An isoleucine projects from the middle of a largely helical site on the target, a glycosyltransferase from Actinomycetes, with leucines nearby and charged side chains around the edges. The binder is an 81-residue helical minibinder. All structures and binding effects described here are computed, and none has been measured.

Target sequence: AGGGSDGVNLLRTAAATRVPDGYRHVVVTGPQLDAALFHQVAQTAGPRTIVRRSWPGMSHHIQQAAAVISMGGYNTVSEILASGTPALLVPRETPRLEQLIRATALKNAGAIDLLRVTDLSTAALEDWLTERLSDQDAGTRSQLAGRRRLRLNGLETVPLLAAELLGNRDDVLDTRLTHLTSHTASLTMMEIPA

Starting binder: MSLYQELIAILEKAAAKGYTEDELVKESQEFIEAYKKDFTLEDLLNLQDTFRTVFGDLDSERYKELMKLVKEMIEEKEKNQ

Folding the sequences together gives this model.
């Protein structure tokens, strides 16, 4: 599978990450993760962590989540950018650089936060979550402003992402599930790209 | 669309197709030389940050030349402000 050791390392680190009281998190591994690796990730998970291979309706789960951590594959990024949900990208840096290039450009546009794989740790994820889940989180508003600027600069600013944002305008939230999720919101970890 | 964004789109596609770091640096160098007079200071600062992040400490004479070019272009823009 394409995620290699970087993808598995992110999944294990996320599963071991403690989330603040009142939150749970969901770690989504993707359907093709080797069974031994899946069980290893599930074994590191705390009692408030759910590890699954897939989660149908991912764009709605992203919109409901209090925060999202992802490697930054094309589809996941477009769903994040269409949402109001603060995001941390931990892009793959080997063997190809496209995820790192994409994530860096989005960070420079102010649309997301970036963490390098060399800085990945449970402490780094816990610190980020603490900041983004605080009641007075200016970082979330800054990301939303950055996403708005990408949309206002036209489709060619980030061509693939702009096209996806236009296609996602019709997402309808389940208000009852959304309301309950918002009070005990889950952290969503995106599928690791092949 | 800014020249920064245009170059990033080119590099993202090339990286997805498996271009090496040296090939990405070469593409960057050629693009910057072709549009040298049209880059804004903001474009150049974003490029400097992105190249440092993506290429890091790449041990390549071409990369060193690229970073020197960007630095000199930044200095020229700042001098004219």
């Amino acid at each position: 599978a394409g995620g290699g050791s970087d993808g598995v390392n992110l999944l294990r680190t996320a599963a071991a990450t403690r989330v603040p009281d009142g939150y749970r998190h969901v770690v989504v591994t993707g359907p093709q993760l080797d069974a031994a690796l899946f069980h290893q990730v599930a074994q590191t998970a705390g009692p408030r962590t759910i590890v699954r291979r897939s989660w149908p309706g991912m764009s709605h789960h992203i919109q409901q989540a209090a925060a999202v951590i992802s490697m930054g594959g094309y589809n996941t990024v477009s769903e994040i950018l269409a949402s109001g949900t603060p995001a941390l990208l931990v892009p793959r840096e080997t063997p190809r650089l496209e995820q790192l290039i994409r994530a860096t450009a989005l960070k420079n546009a102010g649309a997301i936060d970036l963490l390098r794989v060399t800085d990945l740790s449970t402490a780094a994820l816990e610190d980020w979550l603490t900041e983004r889940l605080s009641d007075q989180d200016a970082g979330t508003r800054s990301q939303l402003a950055g996403r708005r600027r990408l949309r206002l600069n036209g489709l060619e600013t980030v061509p693939l992402l702009a096209a996806e944002l236009l296609g996602n305008r019709d997402d309808v939230l389940d208000t009852r599930l959304t309301h309950l999720t918002s009070h005990t919101a889950s952290l969503t970890m995106m599928e690791i790209p092949a | 669309m800014s020249l920064y964004q245009e170059l990033i789109a080119i590099l993202e596609k090339a990286a997805a197709k498996g271009y090496t770091e040296d090939e990405l640096v070469k593409e960057s160098q050629e693009f910057i030389e072709a549009y040298k007079k049209d880059f804004t200071l903001e474009d150049l600062l974003n490029l400097q940050d992105t190249f440092r992040t993506v290429f890091g400490d790449l041990d390549s004479e071409r990369y060193k030349e690229l970073m020197k070019l960007v630095k000199e272009m930044i200095e020229e823009k700042e001098k004219n402000q």

At the start, binder helices 1 and 3 supply most of the contacts, with V54 resting against target L97, L100 and I101. Each variant changes the incumbent, the best binder so far, and is compared with it.

## Positions 24 and 54

What happens when L24M is paired with V54Y?

Result: Predicted binding is far weaker, and the starting binder stays. Binder L24 only grazes target L97 and I101, while V54 nestles among L97, L100 and I101. The variant cannot be placed reliably, so crowding by the tyrosine is only a possible explanation.

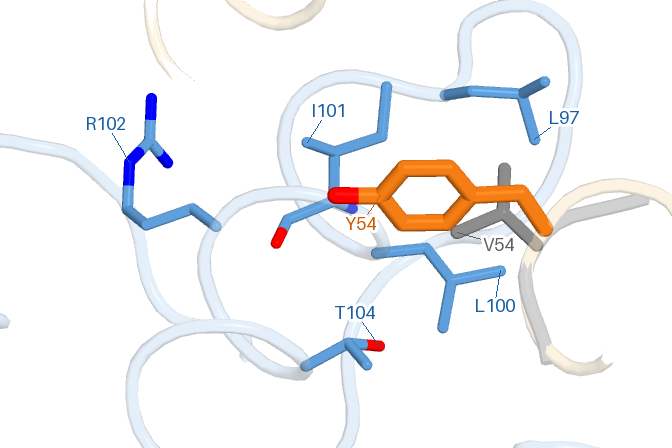
V54Y, overlaid on the earlier pose, by target L97, L100 and I101, with the old side chain gray, the new one orange and target residues blue. Only one of the repeated predictions is pictured each time, with dashes for its possible hydrogen bonds; the text follows the consensus of the predictions, so the two can differ.

## Positions 5 and 12

How does the binder fare with Q5I and E12M?

Result: Predicted binding is stronger, and this variant becomes the incumbent. Position 5 gives up its hydrogen bond to target T157. Position 12 trades a hydrogen bond to target Y74 and a salt bridge with R102 for packing against I101 and R102, which suits a flexible, nonpolar methionine. The pose shifts, and the backbone of binder A16 gains a hydrogen bond to target R96. Neither change can be credited alone.

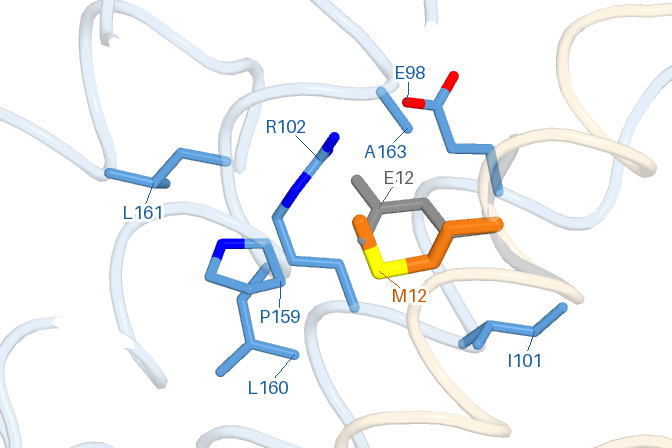
E12M near target I101 and R102, with the old binder overlaid on the new pose.

## Positions 50 and 53

What follows from replacing two threonines through T50Y and T53E?

Result: The variant ranks lower and is dropped. Both positions still touch target T104. Binder Y50 hydrogen-bonds to the target's I101 backbone instead of N108, and E53 gains bonds to target K107 and N108. However, the pose shifts and binder Y4, I8 and A15 lose contacts, which may outweigh the gains.

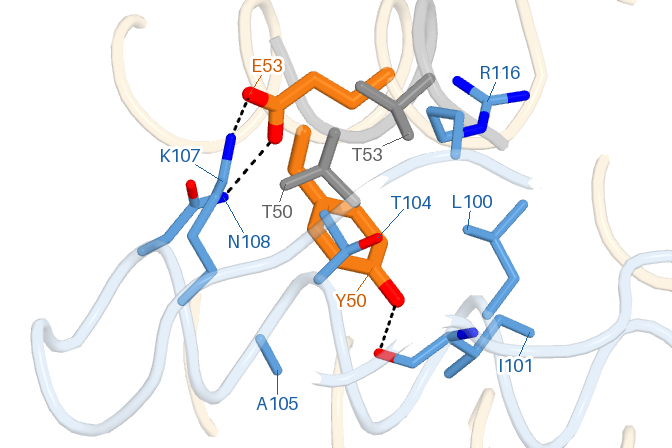
T50Y and T53E near target T104, K107 and N108.

## Positions 12 and 21

What do two aromatics, M12W and E21Y, do?

Result: They are expected to reduce affinity sharply and are discarded. In the incumbent, M12 lies against target I101 and R102, and E21 against target L97. No dependable pose emerges; either ring might be too bulky.

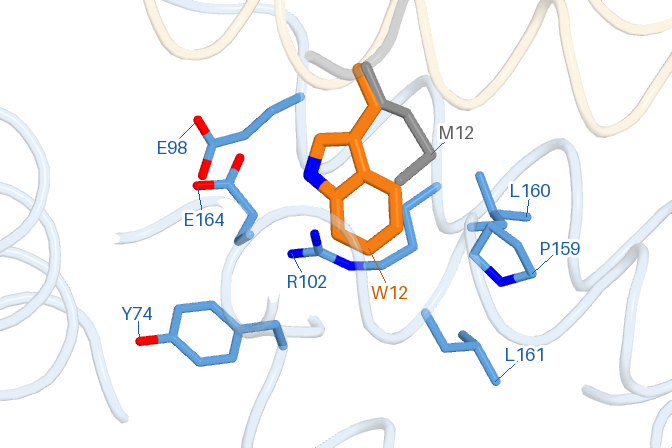
M12W near target E98, R102 and L160.

## Positions 12 and 17

How do M12E and K17E compare with the incumbent?

Result: Predicted binding is about the same, so the incumbent stays. In a shifted pose, binder E12 loses target I101 but restores the salt bridge with R102. Position 17 loses target N168, R169 and its salt bridge with D171. Glutamate appears workable at 12, perhaps through charge pairing.

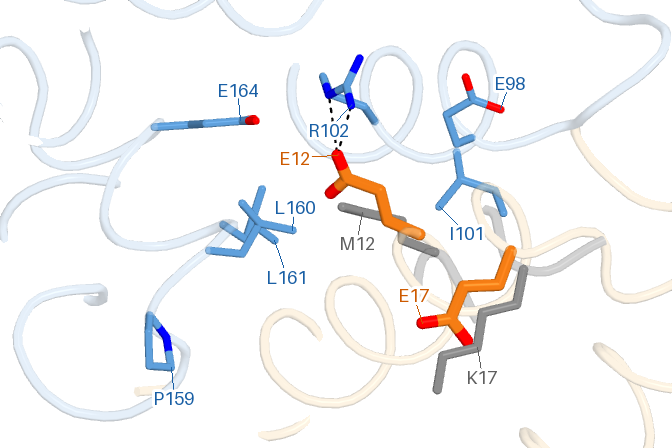
M12E and K17E, with target I101, R102 and E164.

## Positions 4 and 12

What is the effect of Y4M with M12F?

Result: The pair ranks far lower and is rejected. It removes binder Y4, which touches target A105 and hydrogen-bonds to N108, and replaces the methionine beside target I101 and R102. The pose is uncertain. Both variants with a ring at 12 lack a reliable pose, hinting at poor fit, though each has a second change.

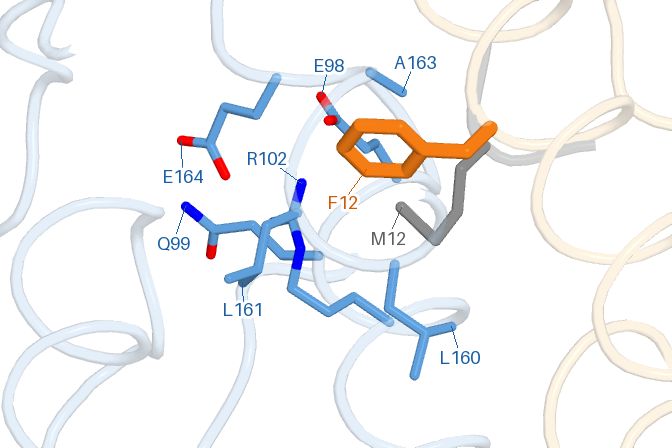
M12F, overlaid on the earlier pose, near target E98, R102 and L160.

## Positions 4 and 24

How does Y4L combine with L24M?

Result: Predicted binding is weaker, so neither is kept. Binder M24 settles against target L97, but L4, shorter than tyrosine and lacking its hydroxyl, holds neither target A105 nor N108. The pose shifts, separating binder I8 from target I101 and binder D49 from target K107. Y4 may help hold the binder in register.

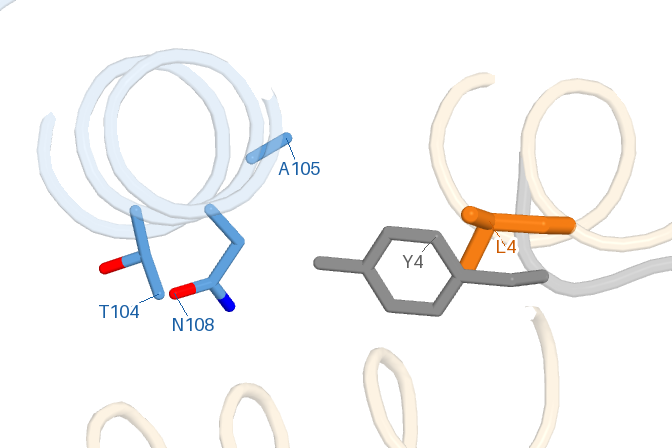
Y4L beside target T104, A105 and N108.

## Positions 24 and 54 again

What comes of L24F and V54L?

Result: These changes are expected to reduce affinity and are set aside. Binder F24 reaches target L97, while L54 keeps L100 and I101 but loses L97. Valine's compact shape may fit better, although the phenylalanine could also be responsible.

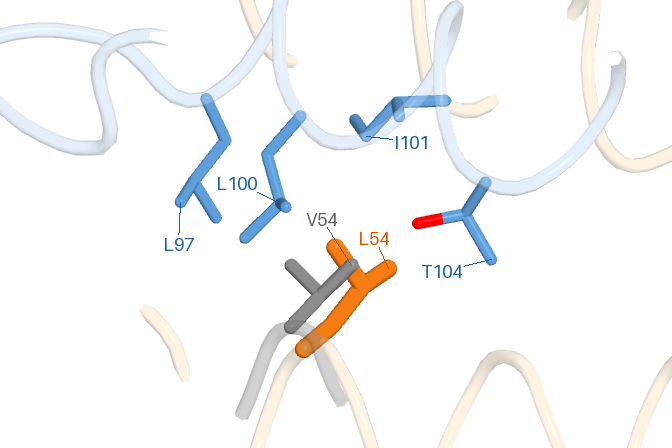
V54L among target L97, L100 and I101.

## Positions 13 and 21

Where do K13Y and E21R leave the design?

Result: It ranks lower, and the incumbent remains. Binder K13 only brushes target D171 and V172, whereas Y13 lies against A163, L166 and L173 in a shifted pose. Binder R21 touches target L97 as glutamate does. The contacts do not explain the decline.

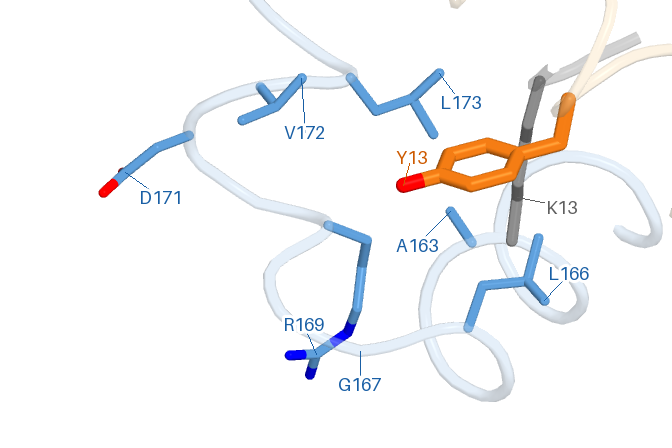
K13Y near target A163, L166 and L173.

## Positions 9, 13 and 17

What do A9F, K13R and K17N do together?

Result: Predicted binding is essentially unchanged, and they are not adopted. None of the new side chains holds a steady target contact. Binder K17's salt bridge with target D171 disappears again, suggesting that it is dispensable.

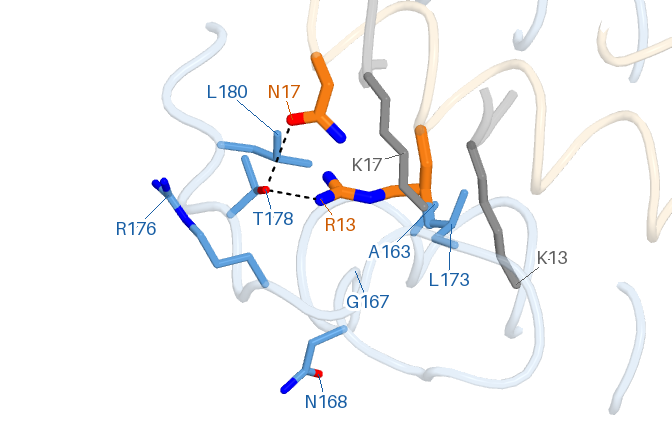
K13R and K17N, with target A163, G167 and N168.

## Positions 12, 49 and 54

How does the binder respond to M12D, D49E and V54L?

Result: A large reduction in affinity is expected, and the incumbent stands. The changes affect binder M12 at target I101 and R102, D49 at target K107 and N108, and V54 at the nonpolar patch. No trustworthy pose remains. Aspartate may be too short to pair with R102 as glutamate does, but its effect is not isolated.

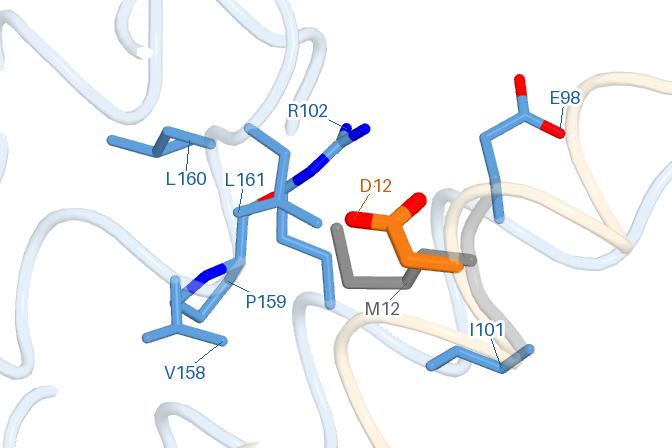
M12D near target E98, I101 and R102.

## Positions 16 and 17

What happens with A16E and K17L?

Result: Predicted binding is weaker, and both are dropped. Binder E16 keeps the backbone hydrogen bond to target R96, while L17 loses the lysine's contacts and only skims R96. As the pose shifts, binder A9 meets target A162, but binder D49 loses target K107. A negative charge near target E98 may be unfavorable.

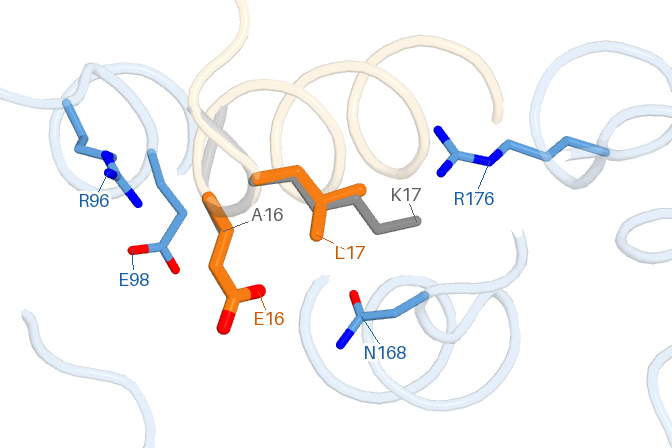
A16E and K17L near target R96 and E98, with the old binder overlaid on the new pose.

## Positions 16, 17 and 53

How do A16R, K17E and T53I fare?

Result: They are expected to enhance affinity, and all three enter the incumbent. Binder R16 keeps the bond to target R96, adding a salt bridge with E98 and a hydrogen bond to the A163 backbone. Binder I53 retains target T104 and R116 and adds L100 and L114, fitting partners for a nonpolar side chain. The pose shifts, bringing binder I5 against target P159. Since E17 has no steady contact, R16 and I53 are the likelier contributors.

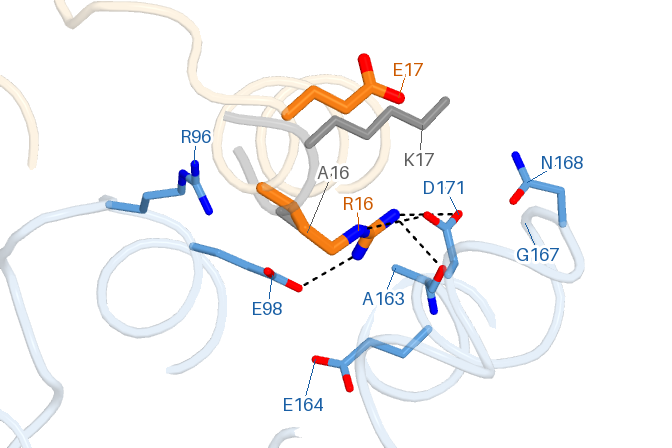
A16R and K17E, with target R96, E98 and A163.

## Positions 32 and 33

What do I32V and E33M do in helix 2?

Result: The variant ranks higher and becomes the incumbent. Neither position steadily touches the target before or after, so contacts offer no explanation. An effect on the binder's own fold is possible.

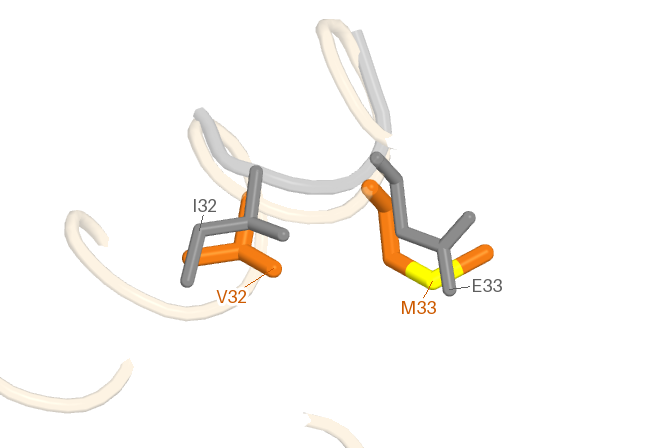
I32V and E33M, with no target residue close enough to draw.

## Positions 9 and 21

What is the outcome of A9L with E21Q?

Result: The ranking is about level, so the incumbent is retained. Binder A9 scarcely reaches target P159, whereas L9 meets both P159 and L160; Q21 still touches target L97. Binder Y4 and D49 gain packing against target N108, but binder M1 loses P159. These exchanges may cancel.

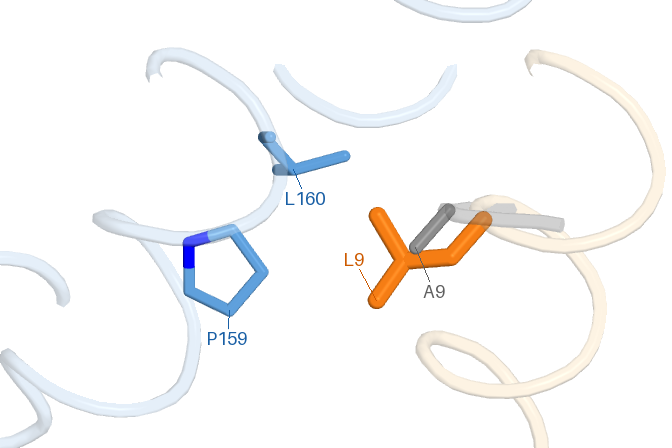
A9L beside target P159 and L160.

## Positions 15 and 46

How does A15N pair with N46Y?

Result: Predicted binding is much weaker, and the variant is discarded. Binder A15 lies against target E98, and binder N46 against target N108. Both replacements are larger and might crowd these spots, but the pose is too uncertain to tell.

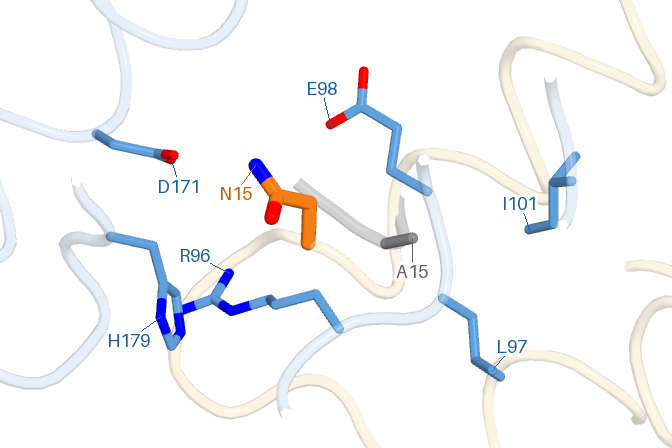
A15N, overlaid on the earlier pose, near target L97, E98 and I101.

## Positions 5 and 49

What follows from I5N and D49E?

Result: The pair is expected to reduce affinity and is not kept. Position 5 loses its contact with target E156. Binder E49 preserves the salt bridge with target K107 but loses the hydrogen bond to N108, so the shorter aspartate may be better placed to serve both.

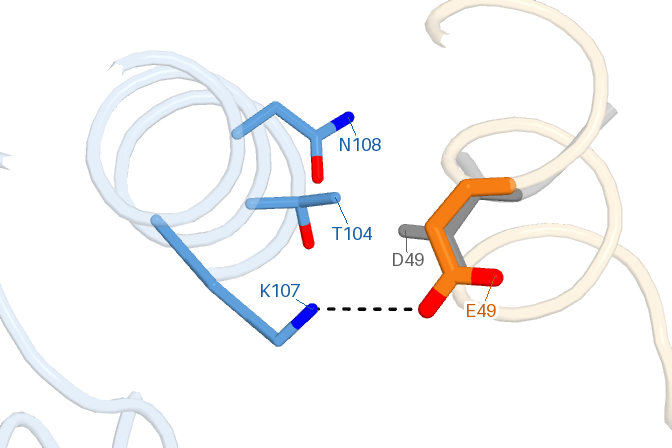
D49E beside target K107 and N108.

## Positions 49 and 50

What do D49P and T50E do in helix 3?

Result: This variant ranks lower, leaving the incumbent in place. Binder P49 merely touches target N108, losing the bonds to it and K107, and proline may strain the helix. Binder E50 keeps target T104 and N108 and adds a hydrogen bond to the A105 backbone. Binder Y4, however, loses both its partners, and binder R16 approaches the like-charged target R102.

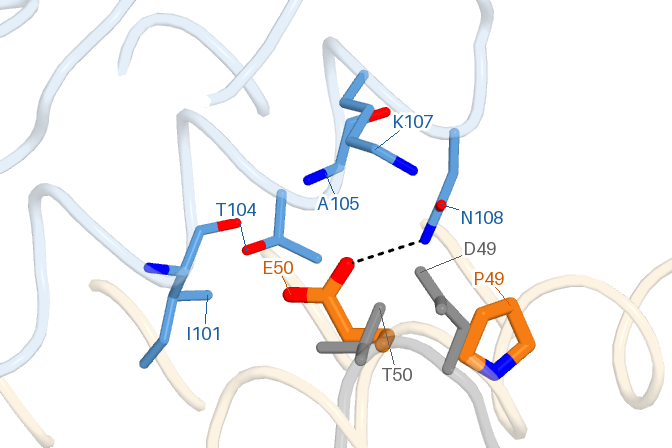
D49P and T50E near target A105, K107 and N108.

## The best design

The overall best carries Q5I, E12M, A16R, K17E, I32V, E33M and T53I. It ranks far higher than the start, with a confidently predicted interface.

Final binder: MSLYIELIAILMKAAREGYTEDELVKESQEFVMAYKKDFTLEDLLNLQDTFRIVFGDLDSERYKELMKLVKEMIEEKEKNQ

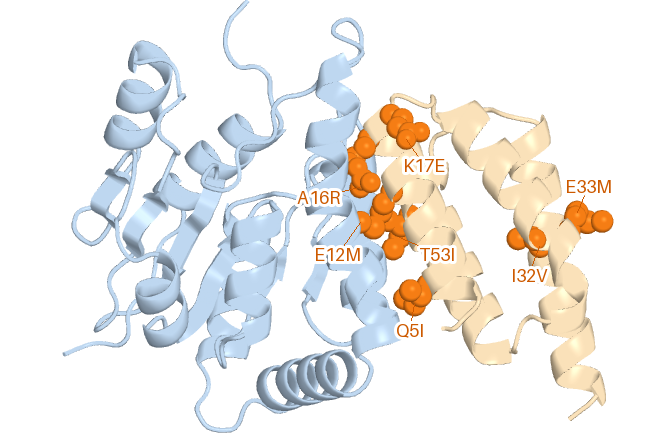
The final complex, with the target pale blue, the binder pale orange and changed side chains as orange spheres.

## What the target wants

The predictions favor nonpolar, nonaromatic side chains over target L97, L100 and I101, supplied by binder I8, L11, M12, L24, I53 and V54. Glutamate also appears tolerated at 12, where it pairs with target R102.

Around this core, they favor binder R16 opposite target E98, an aspartate at 49 to reach target K107 and N108, and binder Y4 and T50 as further hydrogen-bond partners for N108. Binder D57 pairs with target R116, while positions 9 and 17 seem permissive.

They disfavor variants with rings or aspartate at binder position 12, larger residues at 15, 46, 50 or 54, glutamate at 16, or replacements for Y4 or D49. Because changes always come in combination, these preferences are inferences. Extra contacts alone do not ensure stronger predicted binding, particularly when existing ones are displaced.